A binder for this site had to cover a long, mostly nonpolar stretch of helical surface while accommodating the charged side chains along its edges. The target was the transcription regulator TrmB N-terminal domain-containing protein from Heimdallarchaeum, possibly a single domain of it.

Target sequence: MPIDRCFTKLPEVVKQGKRCDIFECLFGMKPIQVRIYFYSLKKPRHIIEIASFINRDRTTALRLTNDLIKKGLIKKTAKKLEKGGIKYSYSGVSEKKAKKMLLETLREMEHALNNFIELNWLKLEEEIEEELNEEIIF

Starting minibinder, 65 residues: NENELFNMIFDIAGARGKVIEEYKEILKSGGPGAKERLAALKKEAADLAKDIRDAMKRLKESIAQ

A model of the two together, with the target as the first chain:
């Protein structure tokens, strides 16, 4: 089962040679969700506006936006309608807050990266020698 | 700029991975000059690891501004 966060699969991502936007990789966001975040950062947006902006239906836009809320990148605000019911607007969290979140996630990636690059050459050599050992005829 | 630094880390890590795979292949095959080639590959991997750390430091500084 694939892991959502890019940095927990850093060795496989490196082998694939894949280009990745920093928001996509560190927050596990799709390219379309990066667009939603920045669109709602400029000003609060209703879901119909978001759906139109990304050229998707309302249900898809809502699913993608709710995932961003779960990640803490979008805030949902309720307005009570005069006739009854609730209308929601969605706002991207401030750039300053998003940068703090990005730095926290990047430090996790840095830790994983340090483990990746701290190679135990002696252990590697032992493993290869064990592979090459001939079977004992006994 | 942040995206460039971020992807540079992946590119350098990929290059290092290839160096380590060649190291493993030389270990298995051996032959004349293997010692010198293994030492060169080890140095190259260490240099790339330093480049990864430098890129990570610069990325953190860029985001923090």
């Amino acid at each position: 089962m694939p892991i959502d966060r890019c940095f927990t699969k850093l060795p496989e991502v490196v082998k694939q040679g894949k280009r990745c936007d920093i928001f996509e990789c560190l927050f596990g966001m799709k390219p379309i969700q990066v667009r939603i975040y920045f669109y709602s950062l400029k000003k609060p947006r209703h879901i119909i506006e978001i759906a139109s902006f990304i050229n998707r239906d309302r249900t898809t836009a809502l699913r993608l936006t709710n995932d961003l809320i779960k990640k803490g990148l979008i805030k949902k605000t309720a307005k009570k309608l005069e006739k009854g019911g609730i209308k929601y607007s969605y706002s991207g969290v401030s750039e300053k807050k998003a940068k703090k979140m990005l730095l926290e996630t990047l430090r996790e990636m840095e830790h994983a990266l340090n483990n990746f690059i701290e190679l135990n050459w002696l252990k590697l050599e032992e493993e290869i020698e064990e592979e090459l050992n001939e079977e004992i005829i006994f | 700029n942040e995206n460039e630094l971020f992807n540079m880390i992946f590119d350098i890590a990929g290059a290092r991975g290839k160096v380590i795979e060649e190291y493993k292949e030389i270990l298995k095959s051996g032959g004349p000059g293997a010692k010198e080639r293994l030492a060169a590959l080890k140095k190259e991997a260490a240099d790339l690891a330093k480049d990864i750390r430098d890129a990570m430091k610069r990325l953190k500084e860029s985001i923090a501004q």

All complexes described here were modeled, and the binding outcomes were predicted from them rather than measured. The binder began with two helices laid against the target, the first reaching from target D21 to L132 and the second running back from target W121 to K99. Each step edited the working design, the best one found up to that point.

Step 1 changed G to R at position 14 and K to M at position 60. In the first helix, G14 had only grazed target V14; in the second, K60 had rested against target L106 and formed a salt bridge with E110. By the model, the variant was more likely to bind, and both edits entered the working design. R14 reached target V14 and G17, M60 lay against L106 and R107, and binder I9 picked up target L113. Added packing may have outweighed the lost salt bridge, though neither edit could be credited alone.

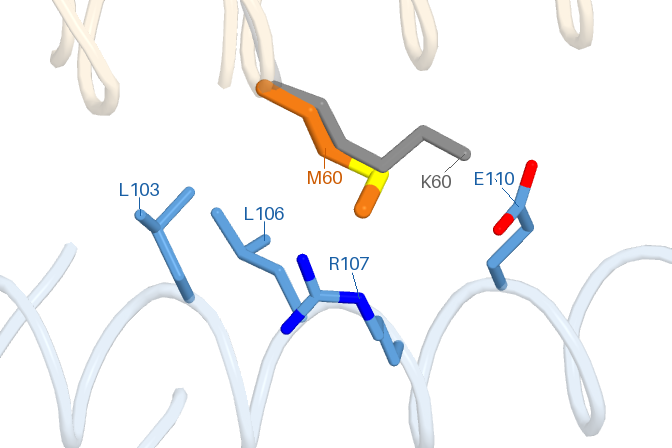
K to M at position 60, with the old side chain in gray, the new one in orange and target L103, L106, R107 and E110 in blue. Here and below, any dashes link polar atoms that lie close in one sampled model; the text goes by what most predictions agree on, which may be fewer bonds.

Step 2 changed E to W at position 4, which had brushed target R19, and L to Y at position 59, which had sat against target I22 and L106. Predicted binding became far less likely, and both edits were dropped. The binder could not be placed reliably, so crowding by the larger rings was only a possible explanation.

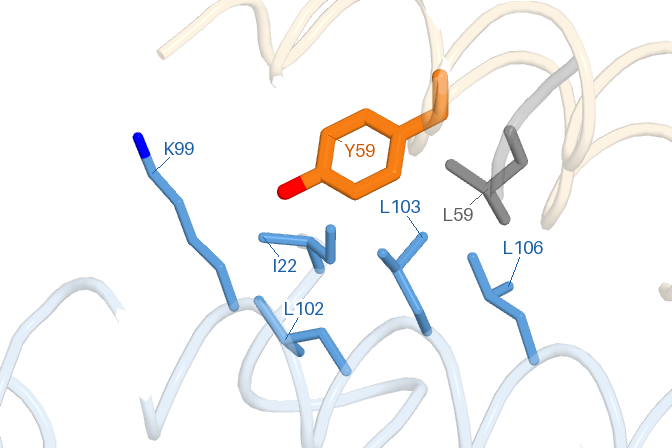
L to Y at position 59, beside target I22, L102, L103 and L106.

Step 3 made two first-helix edits, N to D at position 7 and I to W at position 9. N7 had touched target R19 and hydrogen-bonded to the C20 backbone, while I9 had touched L113. The model rated this variant far less likely to bind, and it was discarded. In a different pose, D7 met target K9 and W9 met M109 and A112. Losing the amide's hydrogen-bond donor or adding a bulky indole could have displaced the helix.

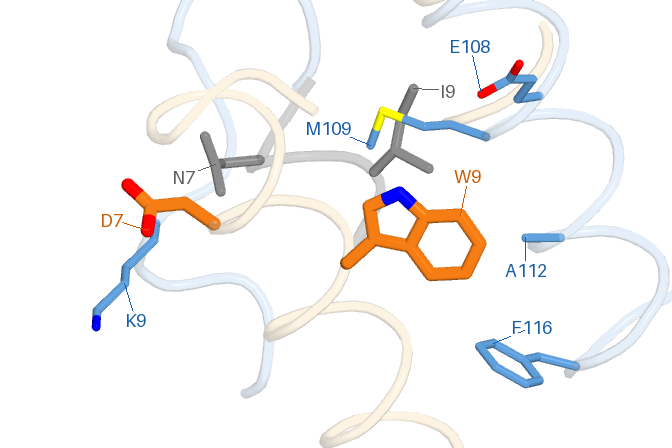
N to D at position 7 and I to W at position 9, near target K9, M109 and A112, with the old binder overlaid on the new pose.

Step 4 changed N to Y at position 3 and M to D at position 60. N3 had hydrogen-bonded to target D21 and the I22 backbone, and M60 had covered L106 and R107. Binding was less likely by the model, so neither edit stayed. The binder sat differently, with Y3 making no lasting contact and D60 just reaching target L103. Both the lost hydrogen bonds and the lost nonpolar packing plausibly contributed.

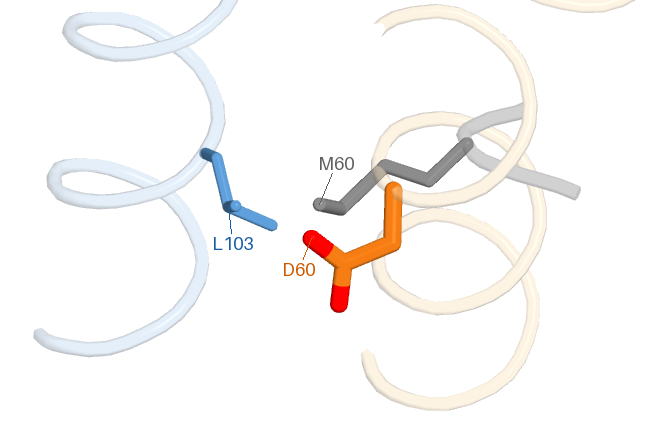
M to D at position 60, near target L103, with the old binder overlaid on the new pose.

Step 5 paired R to T at position 14, which had contacted target V14 and G17, with M to K at position 56, which had nestled against L106, M109 and E110. The pair was computed to be far less likely to bind and was set aside. No dependable pose emerged. A charge beside nonpolar target residues may have been costly, as may the shorter reach of threonine.

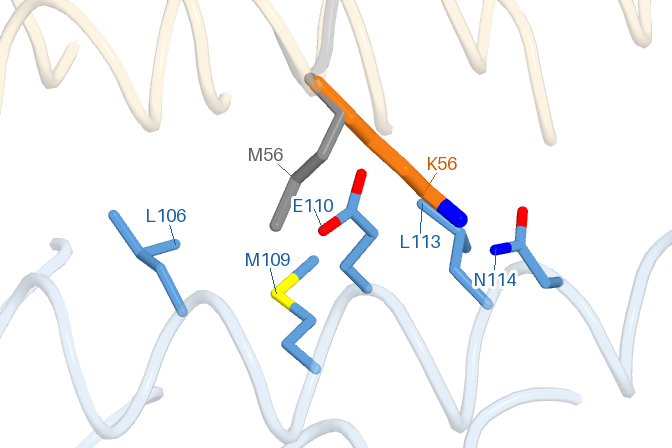
M to K at position 56, among target L106, M109, E110 and L113, with the variant overlaid on the earlier pose.

Step 6 changed R to Y at position 53 and M to H at position 56. These second-helix neighbors had touched target I117 and the L106, M109 and E110 patch, respectively. The model put binding as far less likely, leaving the working design unchanged. With no trustworthy pose, contacts offered no explanation, although both edits swapped flexible chains for rigid rings.

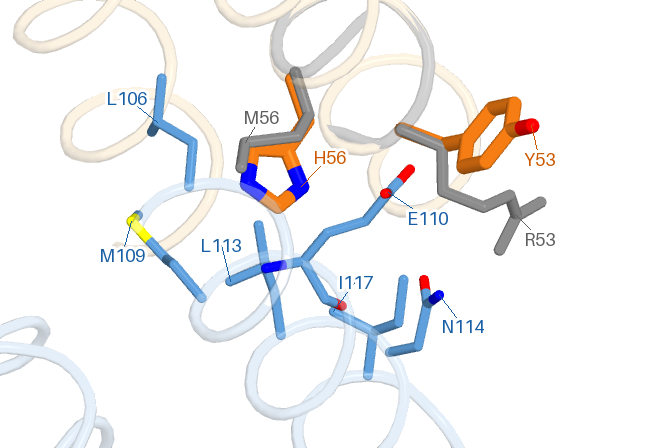
R to Y at position 53 and M to H at position 56, near target L106, M109 and I117, with the variant overlaid on the earlier pose.

Step 7 made one edit, R to W at position 14, where arginine had lain along target V14 and G17. The variant was far less likely to bind, by the model, and was not kept. W14 found no stable partner, and binder I9, F10 and A13 lost their respective contacts with target L113, V13 and V14. The broad indole apparently fitted this spot less well than the slender arginine.

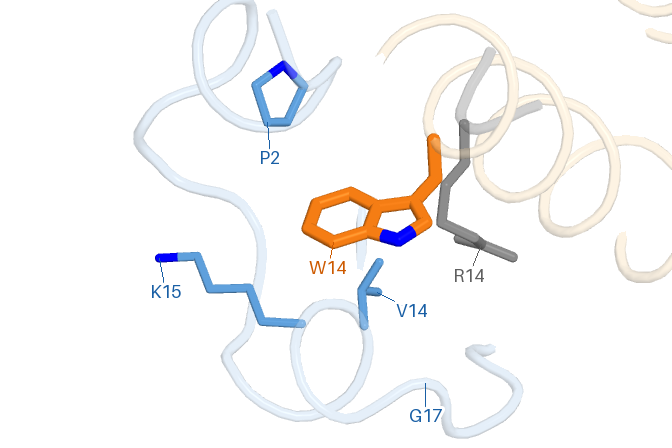
R to W at position 14, beside target V14, K15 and G17.

Step 8 combined Y to F at position 23 with R to Y at position 53. Y23 had leaned on target W121 and L124 and hydrogen-bonded to E125; R53 had touched I117. The predicted likelihood of binding fell sharply, and both edits were dropped. In a changed pose, F23 contacted target W121, L124, E125 and I128, while Y53 met L113. Phenylalanine lacked the hydroxyl for the hydrogen bond, which may have mattered, but the edit at 53 could equally have been responsible.

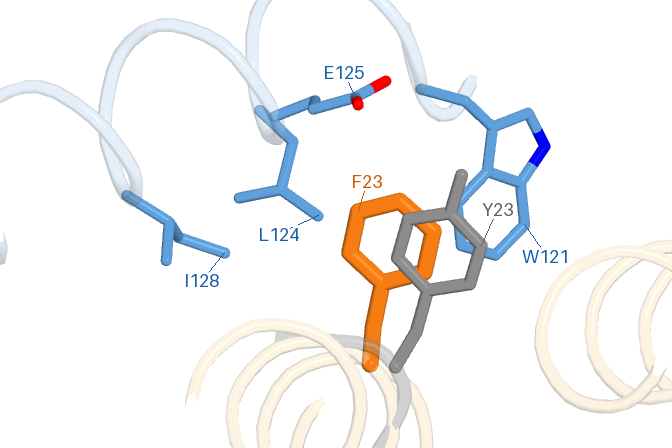
Y to F at position 23, among target W121, L124, E125 and I128, with the old binder overlaid on the new pose.

Step 9 changed V to T at position 19, a first-helix site without persistent target contact. The model judged binding far less likely, and valine stayed. T19 also lacked a target partner, yet the pose changed. Its contacts did not explain this; the added polarity might have disturbed the binder's own packing.

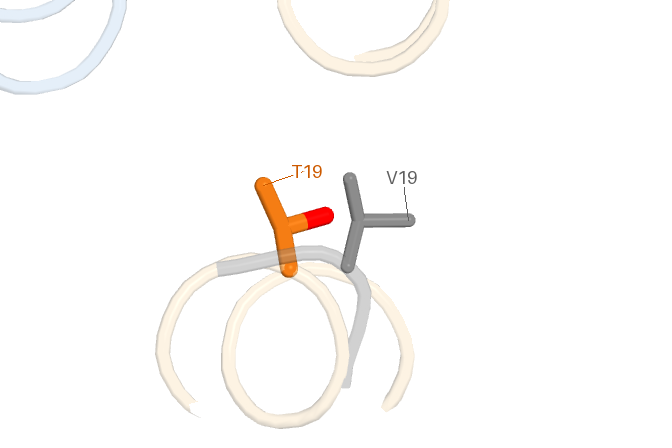
V to T at position 19, with the old binder overlaid on the new pose and no target residue near enough to draw.

Step 10 changed L to D at position 27, where leucine had rested on target E125 and I128. This made predicted binding far less likely, and it was rejected. D27 held no lasting contact, and binder I9, I20 and Y23 parted from target L113, L119 and W121, respectively. The short carboxylate probably gave up nonpolar packing while repelling E125.

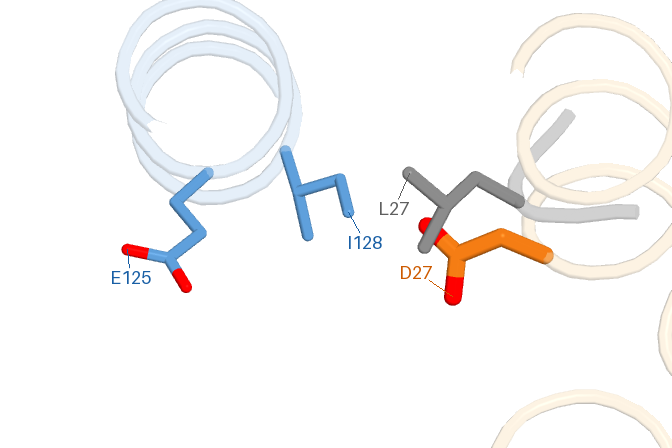
L to D at position 27, beside target E125 and I128.

Step 11 changed F to Y at position 6 and R to W at position 14. F6 had sat among target I22, C25, L26 and M109, and R14 against V14 and G17. The variant came out less likely to bind in the model and was not adopted. Y6 kept those partners and added target C20, while W14 touched only V14. The setback was smaller than with W14 alone, suggesting that tyrosine partly compensated, though it was never tried by itself.

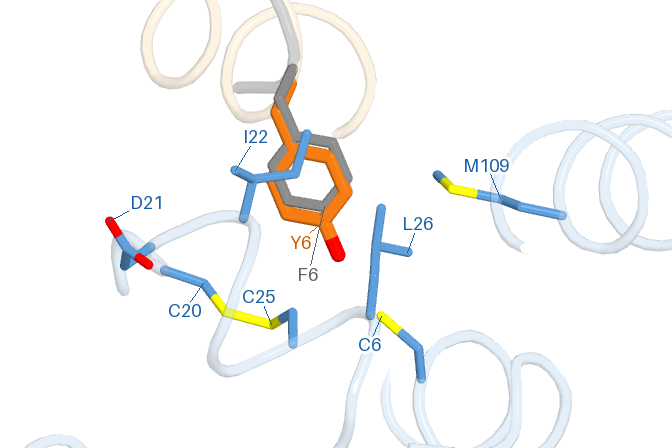
F to Y at position 6, among target C20, I22, C25, L26 and M109.

Step 12 changed R to I at position 53, previously against target I117, and M to K at position 56, previously against L106, M109 and E110. By the model, binding was less likely, and the working design stood. With the binder repositioned, I53 only skimmed target E110, while K56 formed a salt bridge with it and touched L103, L106 and R107. That charge pairing seemingly did not make up for leaving the original arrangement.

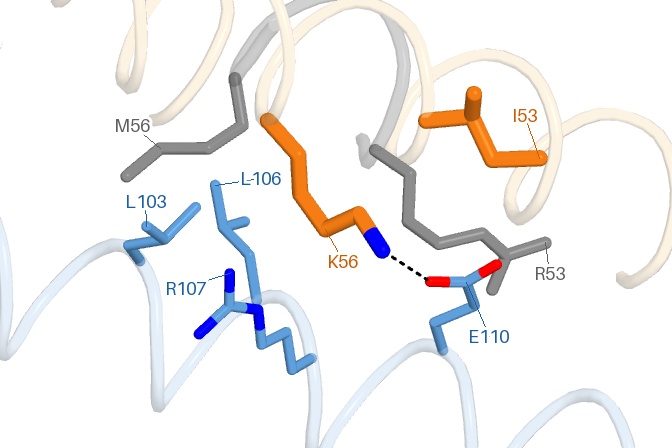
R to I at position 53 and M to K at position 56, near target L103, L106, R107 and E110, with the old binder overlaid on the new pose.

Step 13 joined A to S at position 13 with M to K at position 56. A13 had touched target V14, and M56 the patch of L106, M109 and E110. The result was far less likely to bind, according to the model, and was discarded. Its placement was too uncertain to interpret, although both edits added polarity at largely nonpolar contacts.

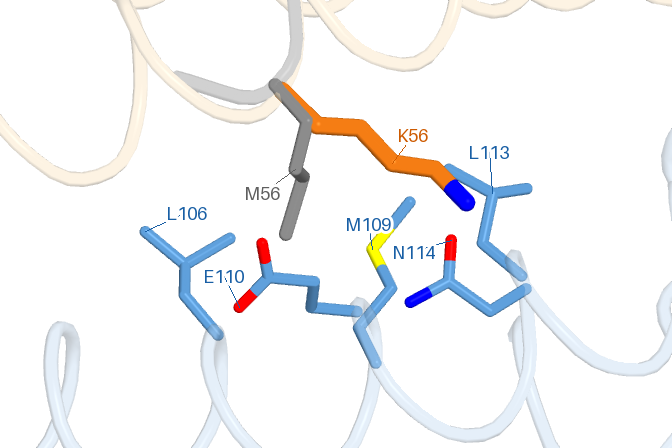
M to K at position 56, near target L106, M109, E110 and L113, with the variant overlaid on the earlier pose.

Step 14 shortened two second-helix residues, I to V at position 52 and A to G at position 64. I52 had contacted target L113, and A64 had grazed L103. Computed binding became far less likely, so neither edit was retained. V52 still met L113, but G64 had no regular partner and the pose shifted. Binder F10 and A13 lost target V13 and V14, although binder K42 gained a salt bridge to E125. Looser packing or glycine's weak helix preference could have contributed.

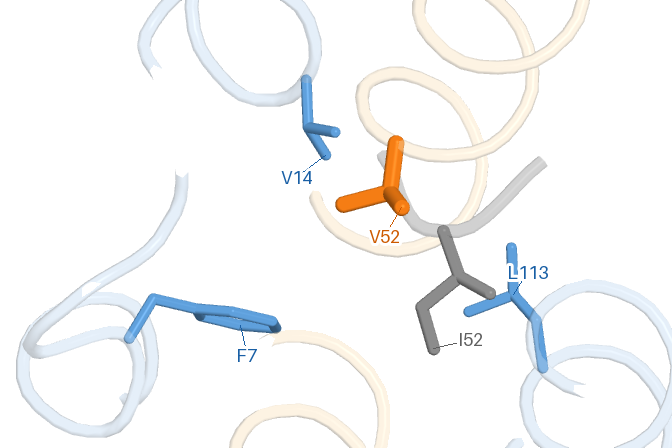
I to V at position 52, near target F7, V14 and L113, with the old binder overlaid on the new pose.

Step 15 changed K to I at position 42, where lysine had lain against target W121. The model found this far less likely to bind, and lysine remained. I42 kept that contact and binder Y23 gained target I128, but the pose slipped, separating binder I9 from target L113 and binder R16 from I117. The branched side chain perhaps sat differently against the indole, moving the whole binder.

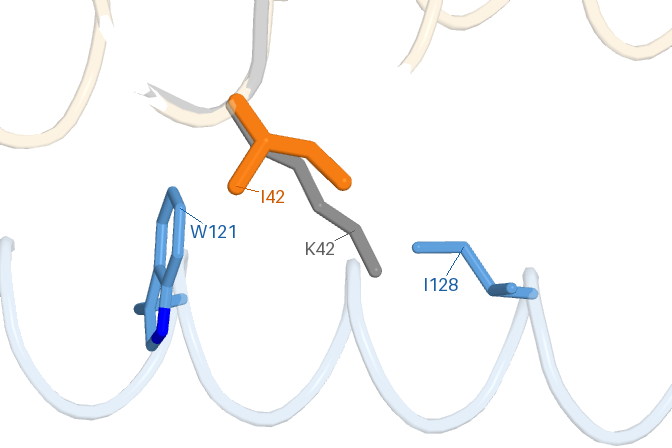
K to I at position 42, near target W121 and I128, with the old binder overlaid on the new pose.

Step 16 changed G to E at position 17, midway along the first helix, where glycine had made no sustained contact. The variant was more likely to bind, by the model, and became the working design. E17 lay against target F116, while binder I9 lost L113. Glutamate's methylene groups may have supplied packing against the ring, and replacing glycine may have steadied the helix.

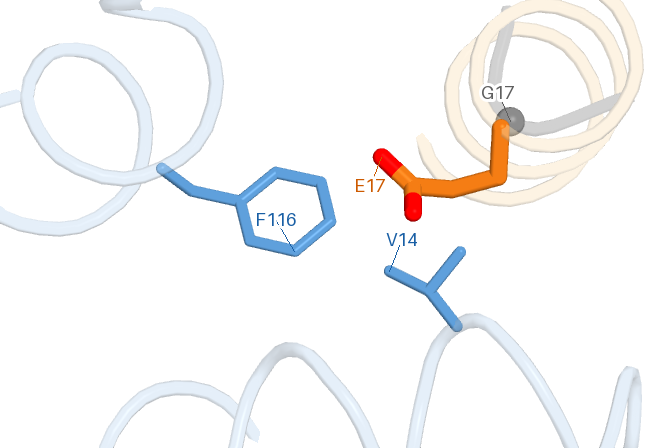
G to E at position 17, beside target V14 and F116.

The best design overall carried R14, E17 and M60. By the model, it was far more likely to bind than the starting design, and its interface was predicted with confidence.

Final sequence: NENELFNMIFDIARAREKVIEEYKEILKSGGPGAKERLAALKKEAADLAKDIRDAMKRLMESIAQ

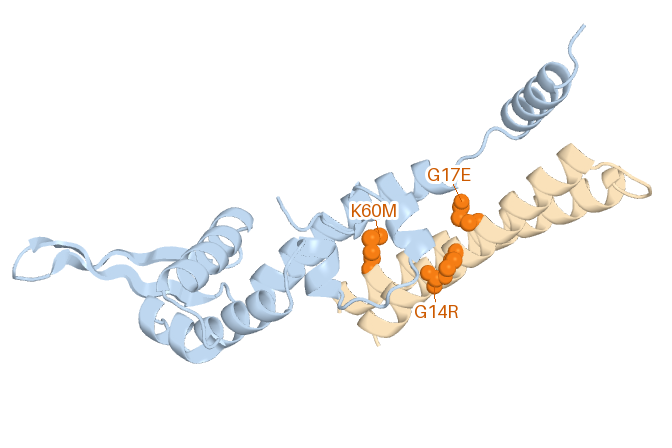
The whole final complex, with the target in pale blue, the binder in pale orange and side chains differing from the start as orange spheres.

The predictions favored a nonpolar strip along both binder helices: aromatic rings at 6 and 10 against target I22, L26, L10 and M109, I52 against L113, and M56, L59 and M60 around L106. At the other end, they favored Y23 and the long, unbranched K42 against target W121 and E125, with L27 against I128. Polar anchors bordered this strip, with binder N3 and N7 hydrogen-bonding around target C20 to I22, and binder E4 and D11 pairing with target R19. Long, flexible side chains appeared to suit positions 14 and 17.

The clearest things to avoid, by the model, were tryptophan at 14, threonine at 19, aspartate at 27 and isoleucine at 42, each tested alone. Lysine or histidine at 56 and replacement of the anchoring asparagines were also disfavored, though only tried alongside other edits.